# Shaping an antibody interface against ribosomal protein L29

The target is bacterial L29, a protein of the 50S ribosomal subunit. Its site consists of helical segments joined by a short loop and is rich in charged side chains.

Target sequence: MEFTEDDLREAKRQIDSILHKLRETVKTLESKEHAERYRSQVTLTRRRIKAFEIANRLIEEKRQAVPD

Starting antibody Fv: VH: QVQLVESGGGVVRPGRSLRLSCAASGFTSRFLFMNWVRQAPGKGLEWVAYIHVKKGSKYYRDSVKGRFTISRDDSKNTLYLQMNSLRTEDTAVYYCARYDVDLDEDSSGDDDFEVWGLGTTVTVSS VL: DIVMTQSPLSLSVTPGEPASISCRSSQSLVNDNGYNSLDWYLQKPGHSPQLLIYLASYLDSGVPDRFSGSGSGTEYTLKISRVEAEDVGVYYCMQSVELTPTFGQGTKLEIK

Computed backbone of the complex, before any changes:
Amino acid sequence: MEFTEDDLREAKRQIDSILHKLRETVKTLESKEHAERYRSQVTLTRRRIKAFEIANRLIEEKRQAVPD
Amino acid sequence: QVQLVESGGGVVRPGRSLRLSCAASGFTSRFLFMNWVRQAPGKGLEWVAYIHVKKGSKYYRDSVKGRFTISRDDSKNTLYLQMNSLRTEDTAVYYCARYDVDLDEDSSGDDDFEVWGLGTTVTVSS
Amino acid sequence: DIVMTQSPLSLSVTPGEPASISCRSSQSLVNDNGYNSLDWYLQKPGHSPQLLIYLASYLDSGVPDRFSGSGSGTEYTLKISRVEAEDVGVYYCMQSVELTPTFGQGTKLEIK
């Protein structure tokens, strides 16, 4: 499956929006009273953040491999 | 890699005090929660106390409130449990457990994980 | 405190066969964000406990996919599709929906 520059740019834009929301979720969970109760949700959310950061890196590598 | 080493256990009579330590090695500065969990001989796991590293909030199970104090020394990367007025029912192996979270957006590759020490034995008997 | 009751308390399994462990709570473990705040731990002989499953159904990093968790509310199940020798130990469920986390009594898994 081939992806255009417009496809890659839009994918990154959507992922960046998701990442912002997930990072704000982590901040909210860690600020709650008795935040230890939310430890597992923080774990889940941070693993999802990592997955999307990997995707963004691969997208950017693909964009930079588009030539001249 | 993080290693946790507990120390300070021993045999004491009821009413006495002990101070448990949990030292971390393998360098990490971003623990979110640090806990003490105990296991009486032949019994299951029982949570004792935790501390939120950044907020400094401390929480205890009811049976140890007022007798035990959890604390930490940032300069030594060490967790403590001060146990006063010890009772025979406090006899257990005491584990420290740490939840390591990298809140930085740095791409260092740090992962969230839960790390347990090997435990230190506390025996309270007459 | 929320009481966590495990069943069975001991389980002897032939290698390669499935195993199932249940955990029942005295109150709902659904937290204010809608997650089932139930974790599973394994304590292998001579070792400290290790996390297997969090939020009822999510496998921790490095846990084989022959482990699975399910359930909601007050009833939860851990399953091992094919038991291996390395699975021997005591399994604990733990709730974190309240301020004071509590563990089940443990289920000892042995190989026949």
């Amino acid at each position: 499956m081939e992806f255009t520059e417009d496809d890659l740019r839009e994918a990154k834009r959507q992922i960046d929006s998701i990442l912002h929301k997930l990072r704000e979720t982590v901040k909210t969970l860690e600020s709650k009273e008795h935040a230890e109760r939310y430890r597992s949700q923080v774990t889940l959310t941070r693993r999802r953040i990592k997955a999307f950061e990997i995707a963004n890196r691969l997208i950017e590598e693909k964009r930079q491999a588009v030539p001249d | 890699q993080v290693q946790l080493v507990e120390s300070g256990g021993g045999v004491v009579r009821p009413g006495r005090s002990l101070r448990l330590s949990c030292a971390a090695s393998g360098f990490t500065s971003r623990f979110l929660f640090m806990n003490w969990v105990r296991q009486a001989p032949g019994k299951g796991l029982e949570w004792v106390a935790y501390i939120h590293v950044k907020k400094g909030s401390k929480y205890y199970r009811d049976s140890v409130k007022g007798r035990f104090t959890i604390s930490r020394d940032d300069s030594k990367n060490t967790l403590y449990l001060q146990m006063n007025s010890l009772r025979t029912e406090d006899t257990a192996v005491y584990y420290c457990a740490r939840y390591d979270v990298d809140l930085d957006e740095d791409s260092s590759g740090d992962d969230d994980f839960e790390v347990w020490g090997l435990g230190t034995t506390v025996t309270v008997s007459s | 405190d929320i009481v966590m009751t495990q069943s069975p308390l001991s389980l002897s399994v032939t290698p390669g066969e499935p195993a199932s462990i249940s955990c029942r709570s005295s109150q709902s473990l659904v937290n204010d964000n809608g997650y089932n705040s139930l974790d599973w731990y394994l304590q292998k002989p001579g070792h400290s406990p290790q996390l297997l499953i969090y939020l009822a159904s999510y496998l921790d990093s490095g846990v084989p996919d022959r482990f699975s968790g399910s359930g909601s509310g007050t009833e939860y199940t851990l399953k091992i599709s094919r038991v291996e020798a390395e699975d021997v130990g005591v399994y604990y469920c733990m709730q974190s929906v309240e301020l004071t986390p509590t563990f089940g009594q443990g289920t000892k898994l042995e190989i026949k």

Binder residues are marked HC (heavy chain) or LC (light chain) and numbered sequentially along each chain; unmarked residues belong to the target. Every structure and binding effect described here is computed, not measured. Each mutant is built on the current lead, initially the starting Fv.

## The central helix and its flanks

The first mutant is HC Y99L + HC D112S + LC Y35R. HC Y99 lies against R39 and T43 and hydrogen-bonds to both, LC Y35 rests on Q41 and L44, and HC D112 has no steady partner. The predicted interaction with the target suffers badly. No reliable pose emerges, though losing two contacting tyrosines is a plausible cause.

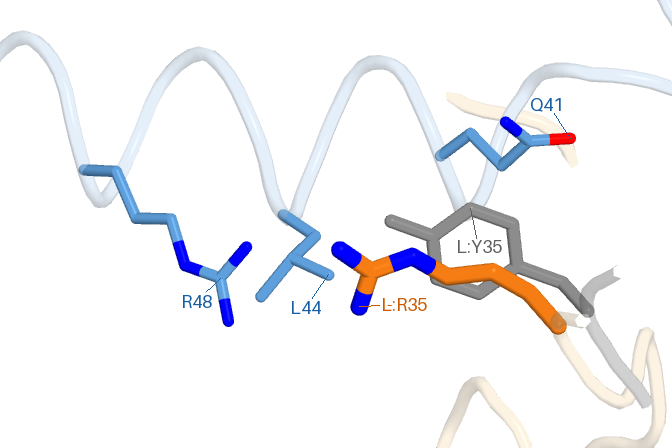
LC Y35R is overlaid on the earlier pose near Q41, L44 and R48, with the old side chain gray, the new orange and target residues blue. Throughout, dashed lines are the polar contacts of just the one model drawn; the text counts only contacts that most of the models share.

HC F33Y + HC Y99D + HC D112Y revisits two of those positions and alters the ring covering A35, E36 and R39. Against the current lead, this mutant loses on predicted affinity. Its placement is uncertain, but an acid near R39 may be a poor substitute for tyrosine's broad surface.

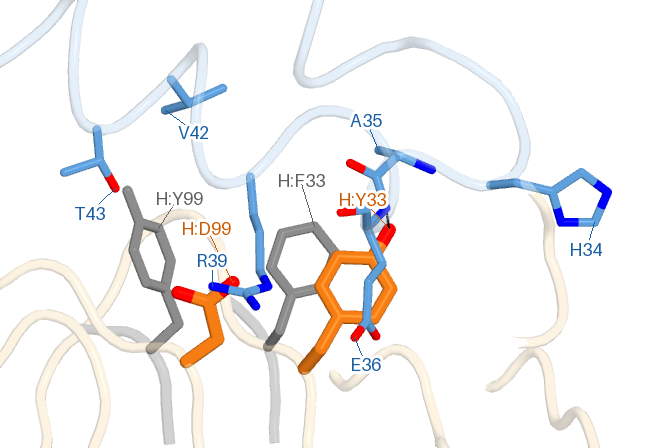
HC F33Y and HC Y99D are shown with A35, E36, R39 and T43.

HC Y99N + LC D32Q puts amides in place of the same tyrosine and of an aspartate that hydrogen-bonds to Y38. The change is predicted to hurt binding severely. The geometry is unresolved; perhaps hydrogen-bonding ability is insufficient without the original shapes.

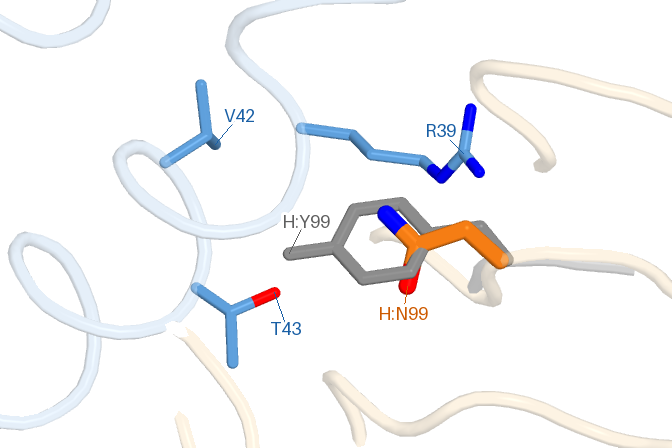
HC Y99N appears beside R39, V42 and T43.

HC D112I + LC S61Y replaces an unengaged aspartate and a serine that grazes R47. The pair is expected to leave the binder holding the target about as tightly, and is not kept. Both new residues merely brush R47, so their hydrophobic surface probably goes unused.

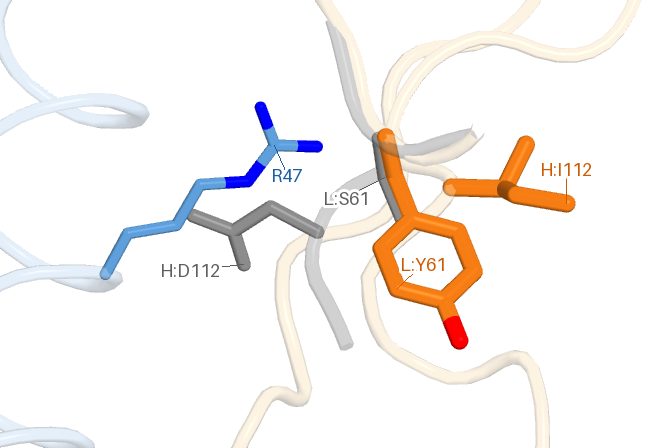
HC D112I and LC S61Y are shown near R47, with the old binder overlaid on the new pose.

HC F33R + HC Y50R + LC L55V exchanges two rings touching E36 and shortens a leucine lying on S40 and L44. In the prediction, it likely loses heavily on binding. No dependable pose is available, but arginine's attraction to E36 may not repay the lost packing, especially with R39 nearby.

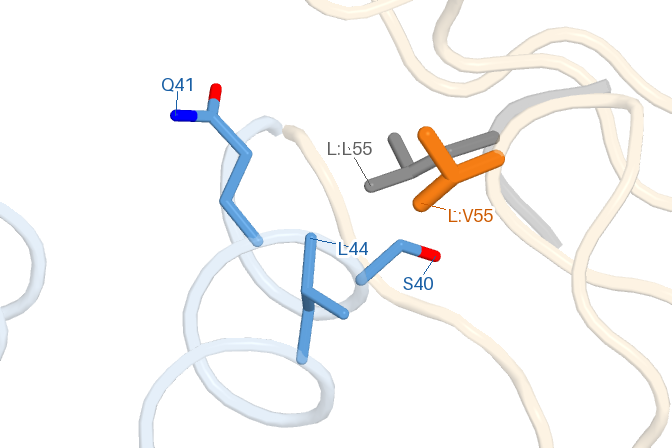
LC L55V is overlaid on the earlier pose beside S40, Q41 and L44.

HC L32R + HC L103W + LC D32W enlarges residues that, respectively, rest on E30, skim V26 and R46, and bond to Y38. The binder bearing these swaps is computed to underperform the current lead. Crowding is possible, although the uncertain structure cannot confirm it.

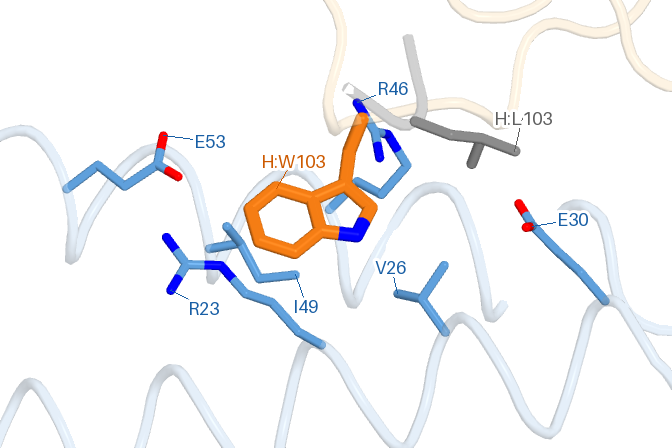
HC L103W is overlaid on the earlier pose near V26, R46 and I49.

## HC CDR3 and the patch around E36

HC S107N + HC D111S alters two loop residues without steady target contacts. The modelled interaction benefits, and this mutant becomes the current lead. HC S111 makes a backbone hydrogen bond to R47, HC N107 brushes K50, and HC Y99 gains packing on V42. Since the new bond uses backbone, the swaps may work by letting the loop settle closer.

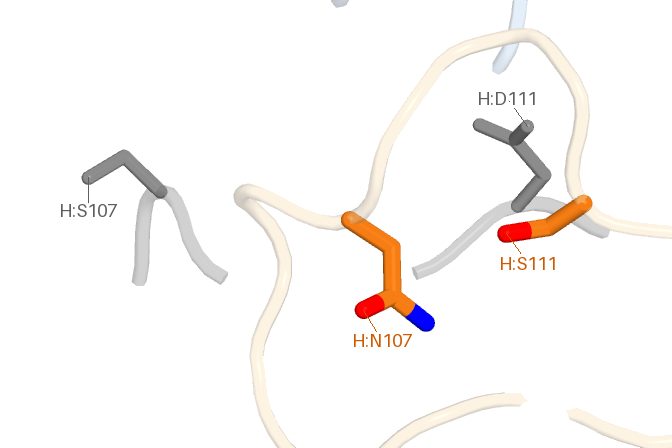
HC D111S and HC S107N are shown with no target residue close enough to draw.

Next comes HC Y50H + LC L55F + LC S96E. HC Y50 touches and hydrogen-bonds to E36, LC L55 covers S40, Q41 and L44, and LC S96 grazes R37. Against the current lead, the mutant loses greatly on predicted affinity. With no trustworthy pose, a cramped phenylalanine or a partly buried glutamate remains conjecture.

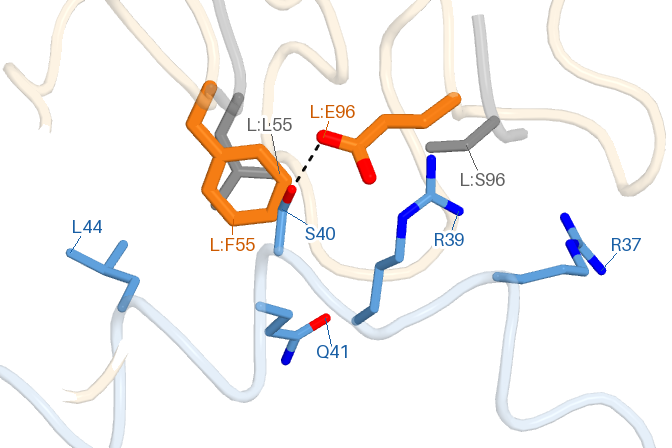
LC L55F and LC S96E appear with R37, S40, Q41 and L44.

HC Y50F + HC L103D + HC E105Y removes the hydroxyl beside E36 and replaces two unengaged loop residues. The change is predicted to help binding, and all three swaps are carried forward. HC F50 still packs against E36, HC Y105 lies on R46 and I49, and the HC D102 backbone bonds to R46, while HC D103 finds no steady partner. The new aromatic contact may outweigh the lost E36 hydrogen bond and lost packing on E30 and V42.

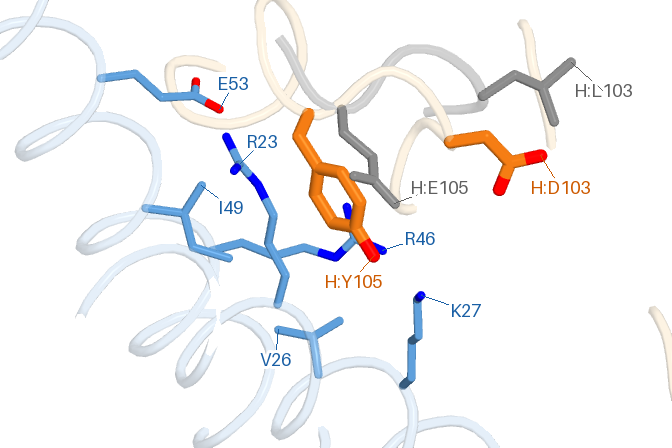
HC E105Y and HC L103D are shown with V26, R46, I49 and E53.

In HC D112A + HC F113K + LC L99S, the outgoing aspartate is unengaged, the phenylalanine rests on T43 and R46, and the leucine on H34 and R37. By prediction, the swaps probably leave the binder gripping more tightly, making this the current lead. HC A112 takes over the packing on T43 and R46 and bonds to R47 through its backbone, while HC K113 only skims R47. HC D103 now forms a salt bridge with R46, and LC S99 hydrogen-bonds to E36 and R37. Both a reseated loop and a better polar match could contribute.

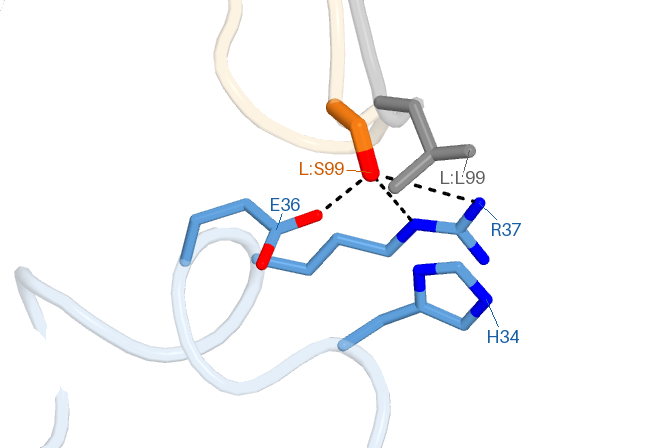
LC L99S appears beside H34, E36 and R37.

HC S111D + HC K113Y + LC S99L replaces a serine bonded to the backbone of R46 and R47, the lysine skimming R47, and the serine bonded to E36 and R37. Against the current lead, it likely loses on computed binding. HC D111 gains a salt bridge with R47, HC Y113 makes no steady contact, and LC L99 returns to H34 and R37. The serines' hydrogen bonds seem worth more than these replacements.

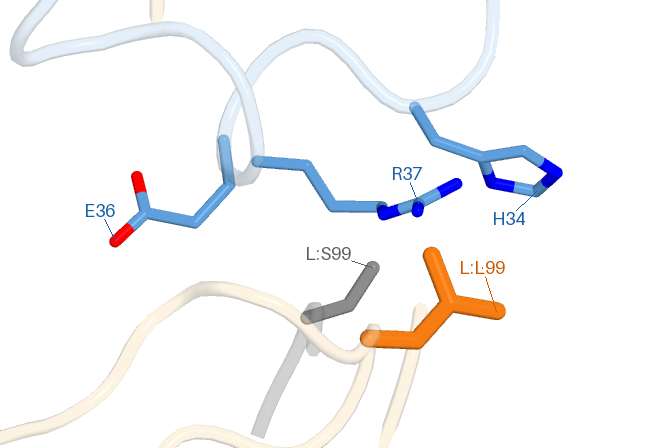
LC S99L is shown with H34, E36 and R37.

## The L44 face and the target's loop

HC F50E + HC N107R + LC L55I changes the ring on E36, a residue whose backbone bonds to K50, and the leucine over S40, Q41 and L44. The binder bearing them is predicted to perform like the current lead, which stays. HC R107 and LC I55 preserve their predecessors' contacts. HC E50 bonds to the backbone of A35 and E36, a gain perhaps cancelled by repulsion from the E36 side chain.

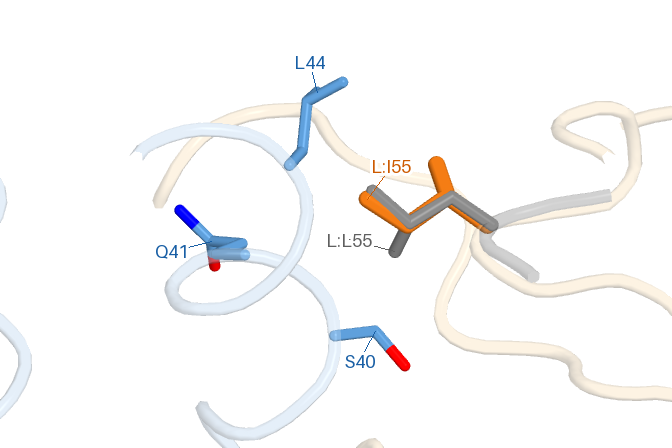
LC L55I appears against S40, Q41 and L44.

HC L32I + HC D103N + LC Y54G alters the leucine on E30, the salt bridge to R46, and a framework tyrosine spanning S40, T43 and L44. The predicted interaction suffers greatly. HC I32 and LC G54 scarcely reach the target, and HC N103 disengages. Stripping away a ring and a charge pair together probably explains the size of the loss.

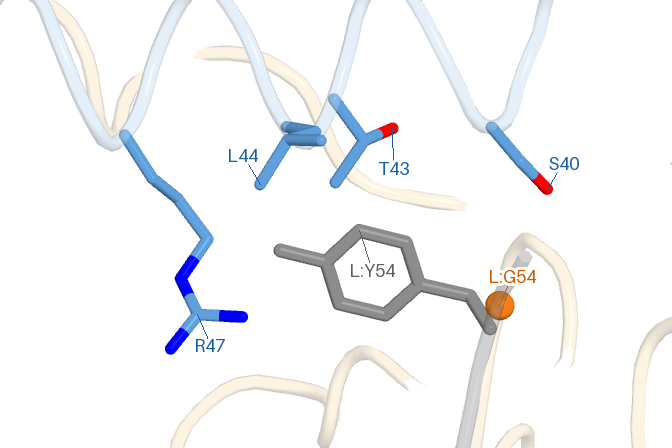
LC Y54G is shown with S40, T43, L44 and R47.

HC H52M + HC Y59K + LC Y58E replaces a histidine grazing E30 and A35, a tyrosine bonded to H34 and E36, and another resting on L44. Against the current lead, this mutant loses on modelled affinity. HC M52 packs against A35 and E36 and LC E58 still meets L44, but HC K59 has no steady partner and HC Y105 releases R46. The missing hydrogen bonds may outweigh methionine's added packing.

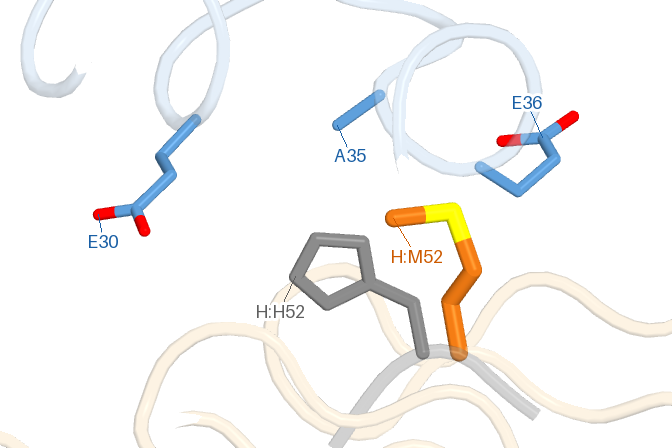
HC H52M appears near E30, A35 and E36.

## The aromatic residues around E36 and R39

HC F33Y + HC F50Y adds a hydroxyl to each of two rings touching E36, the first also covering A35 and R39. The change is expected to hurt binding. HC Y33 loses E36, HC Y50 gains no hydrogen bond, and HC Y59 loses its bond to H34. In this setting, the hydroxyls may disturb neighbouring contacts without compensation.

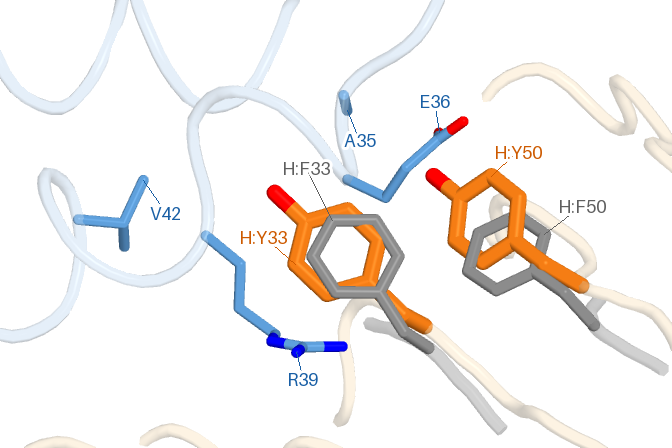
HC F33Y and HC F50Y are shown with A35, E36, R39 and V42.

HC K55S + HC Y99L + HC D103N replaces a lysine bonded to the backbone of S31 and K32, the tyrosine engaging R39, V42 and T43, and the aspartate paired with R46. The swaps probably leave the modelled binder holding on far less tightly. The pose shifts: HC S55 falls out of contact, HC L99 retains only R39, and HC N103 touches R46 without a salt bridge. Several anchors appear to weaken at once.

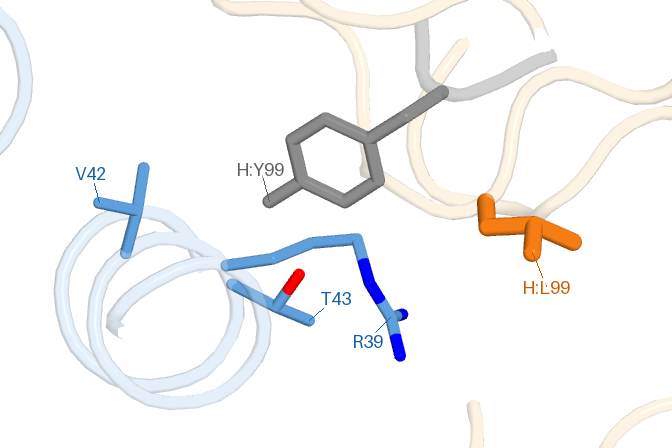
HC Y99L appears beside R39, V42 and T43.

## What the target wants

The best design carries HC Y50F + HC L103D + HC E105Y + HC S107N + HC D111S + HC D112A + HC F113K + LC L99S. It has a confidently modelled interface and is predicted to bind far better than the starting Fv.

Final sequence: VH: QVQLVESGGGVVRPGRSLRLSCAASGFTSRFLFMNWVRQAPGKGLEWVAFIHVKKGSKYYRDSVKGRFTISRDDSKNTLYLQMNSLRTEDTAVYYCARYDVDDDYDNSGDSAKEVWGLGTTVTVSS VL: DIVMTQSPLSLSVTPGEPASISCRSSQSLVNDNGYNSLDWYLQKPGHSPQLLIYLASYLDSGVPDRFSGSGSGTEYTLKISRVEAEDVGVYYCMQSVESTPTFGQGTKLEIK

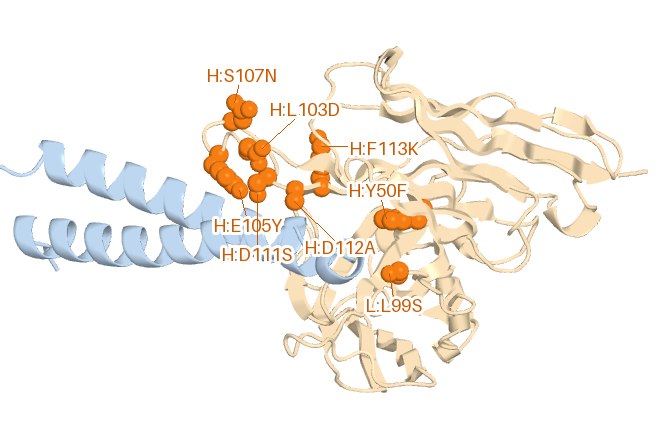
The final complex shows the target in pale blue, the binder in pale orange, and side chains differing from the start as orange spheres.

No swap is tested alone, so individual preferences are inferences. The predictions favor an aromatic core: tyrosine at HC 99 against R39 and T43, tyrosines at LC 35 and LC 54 against L44, and phenylalanines at HC 33 and HC 50 with tyrosine at HC 59 around E36. Glutamate at HC 50 and isoleucine at LC 55 appear tolerable.

Along R46 to K50, they favor small residues at HC 111 and HC 112, aspartate at HC 103 and tyrosine at HC 105. Serine at LC 99 suits E36 and R37, and lysine at HC 55 reaches the target's loop. The unvaried acids HC E114 and LC D39 pair with R39, as LC D60 does with R47.

The predictions disfavor every combination that replaces HC Y99 or HC F33, or that neutralizes HC D103. They also caution against trading established packing or hydrogen bonds for a charge merely because the target offers an opposite one nearby.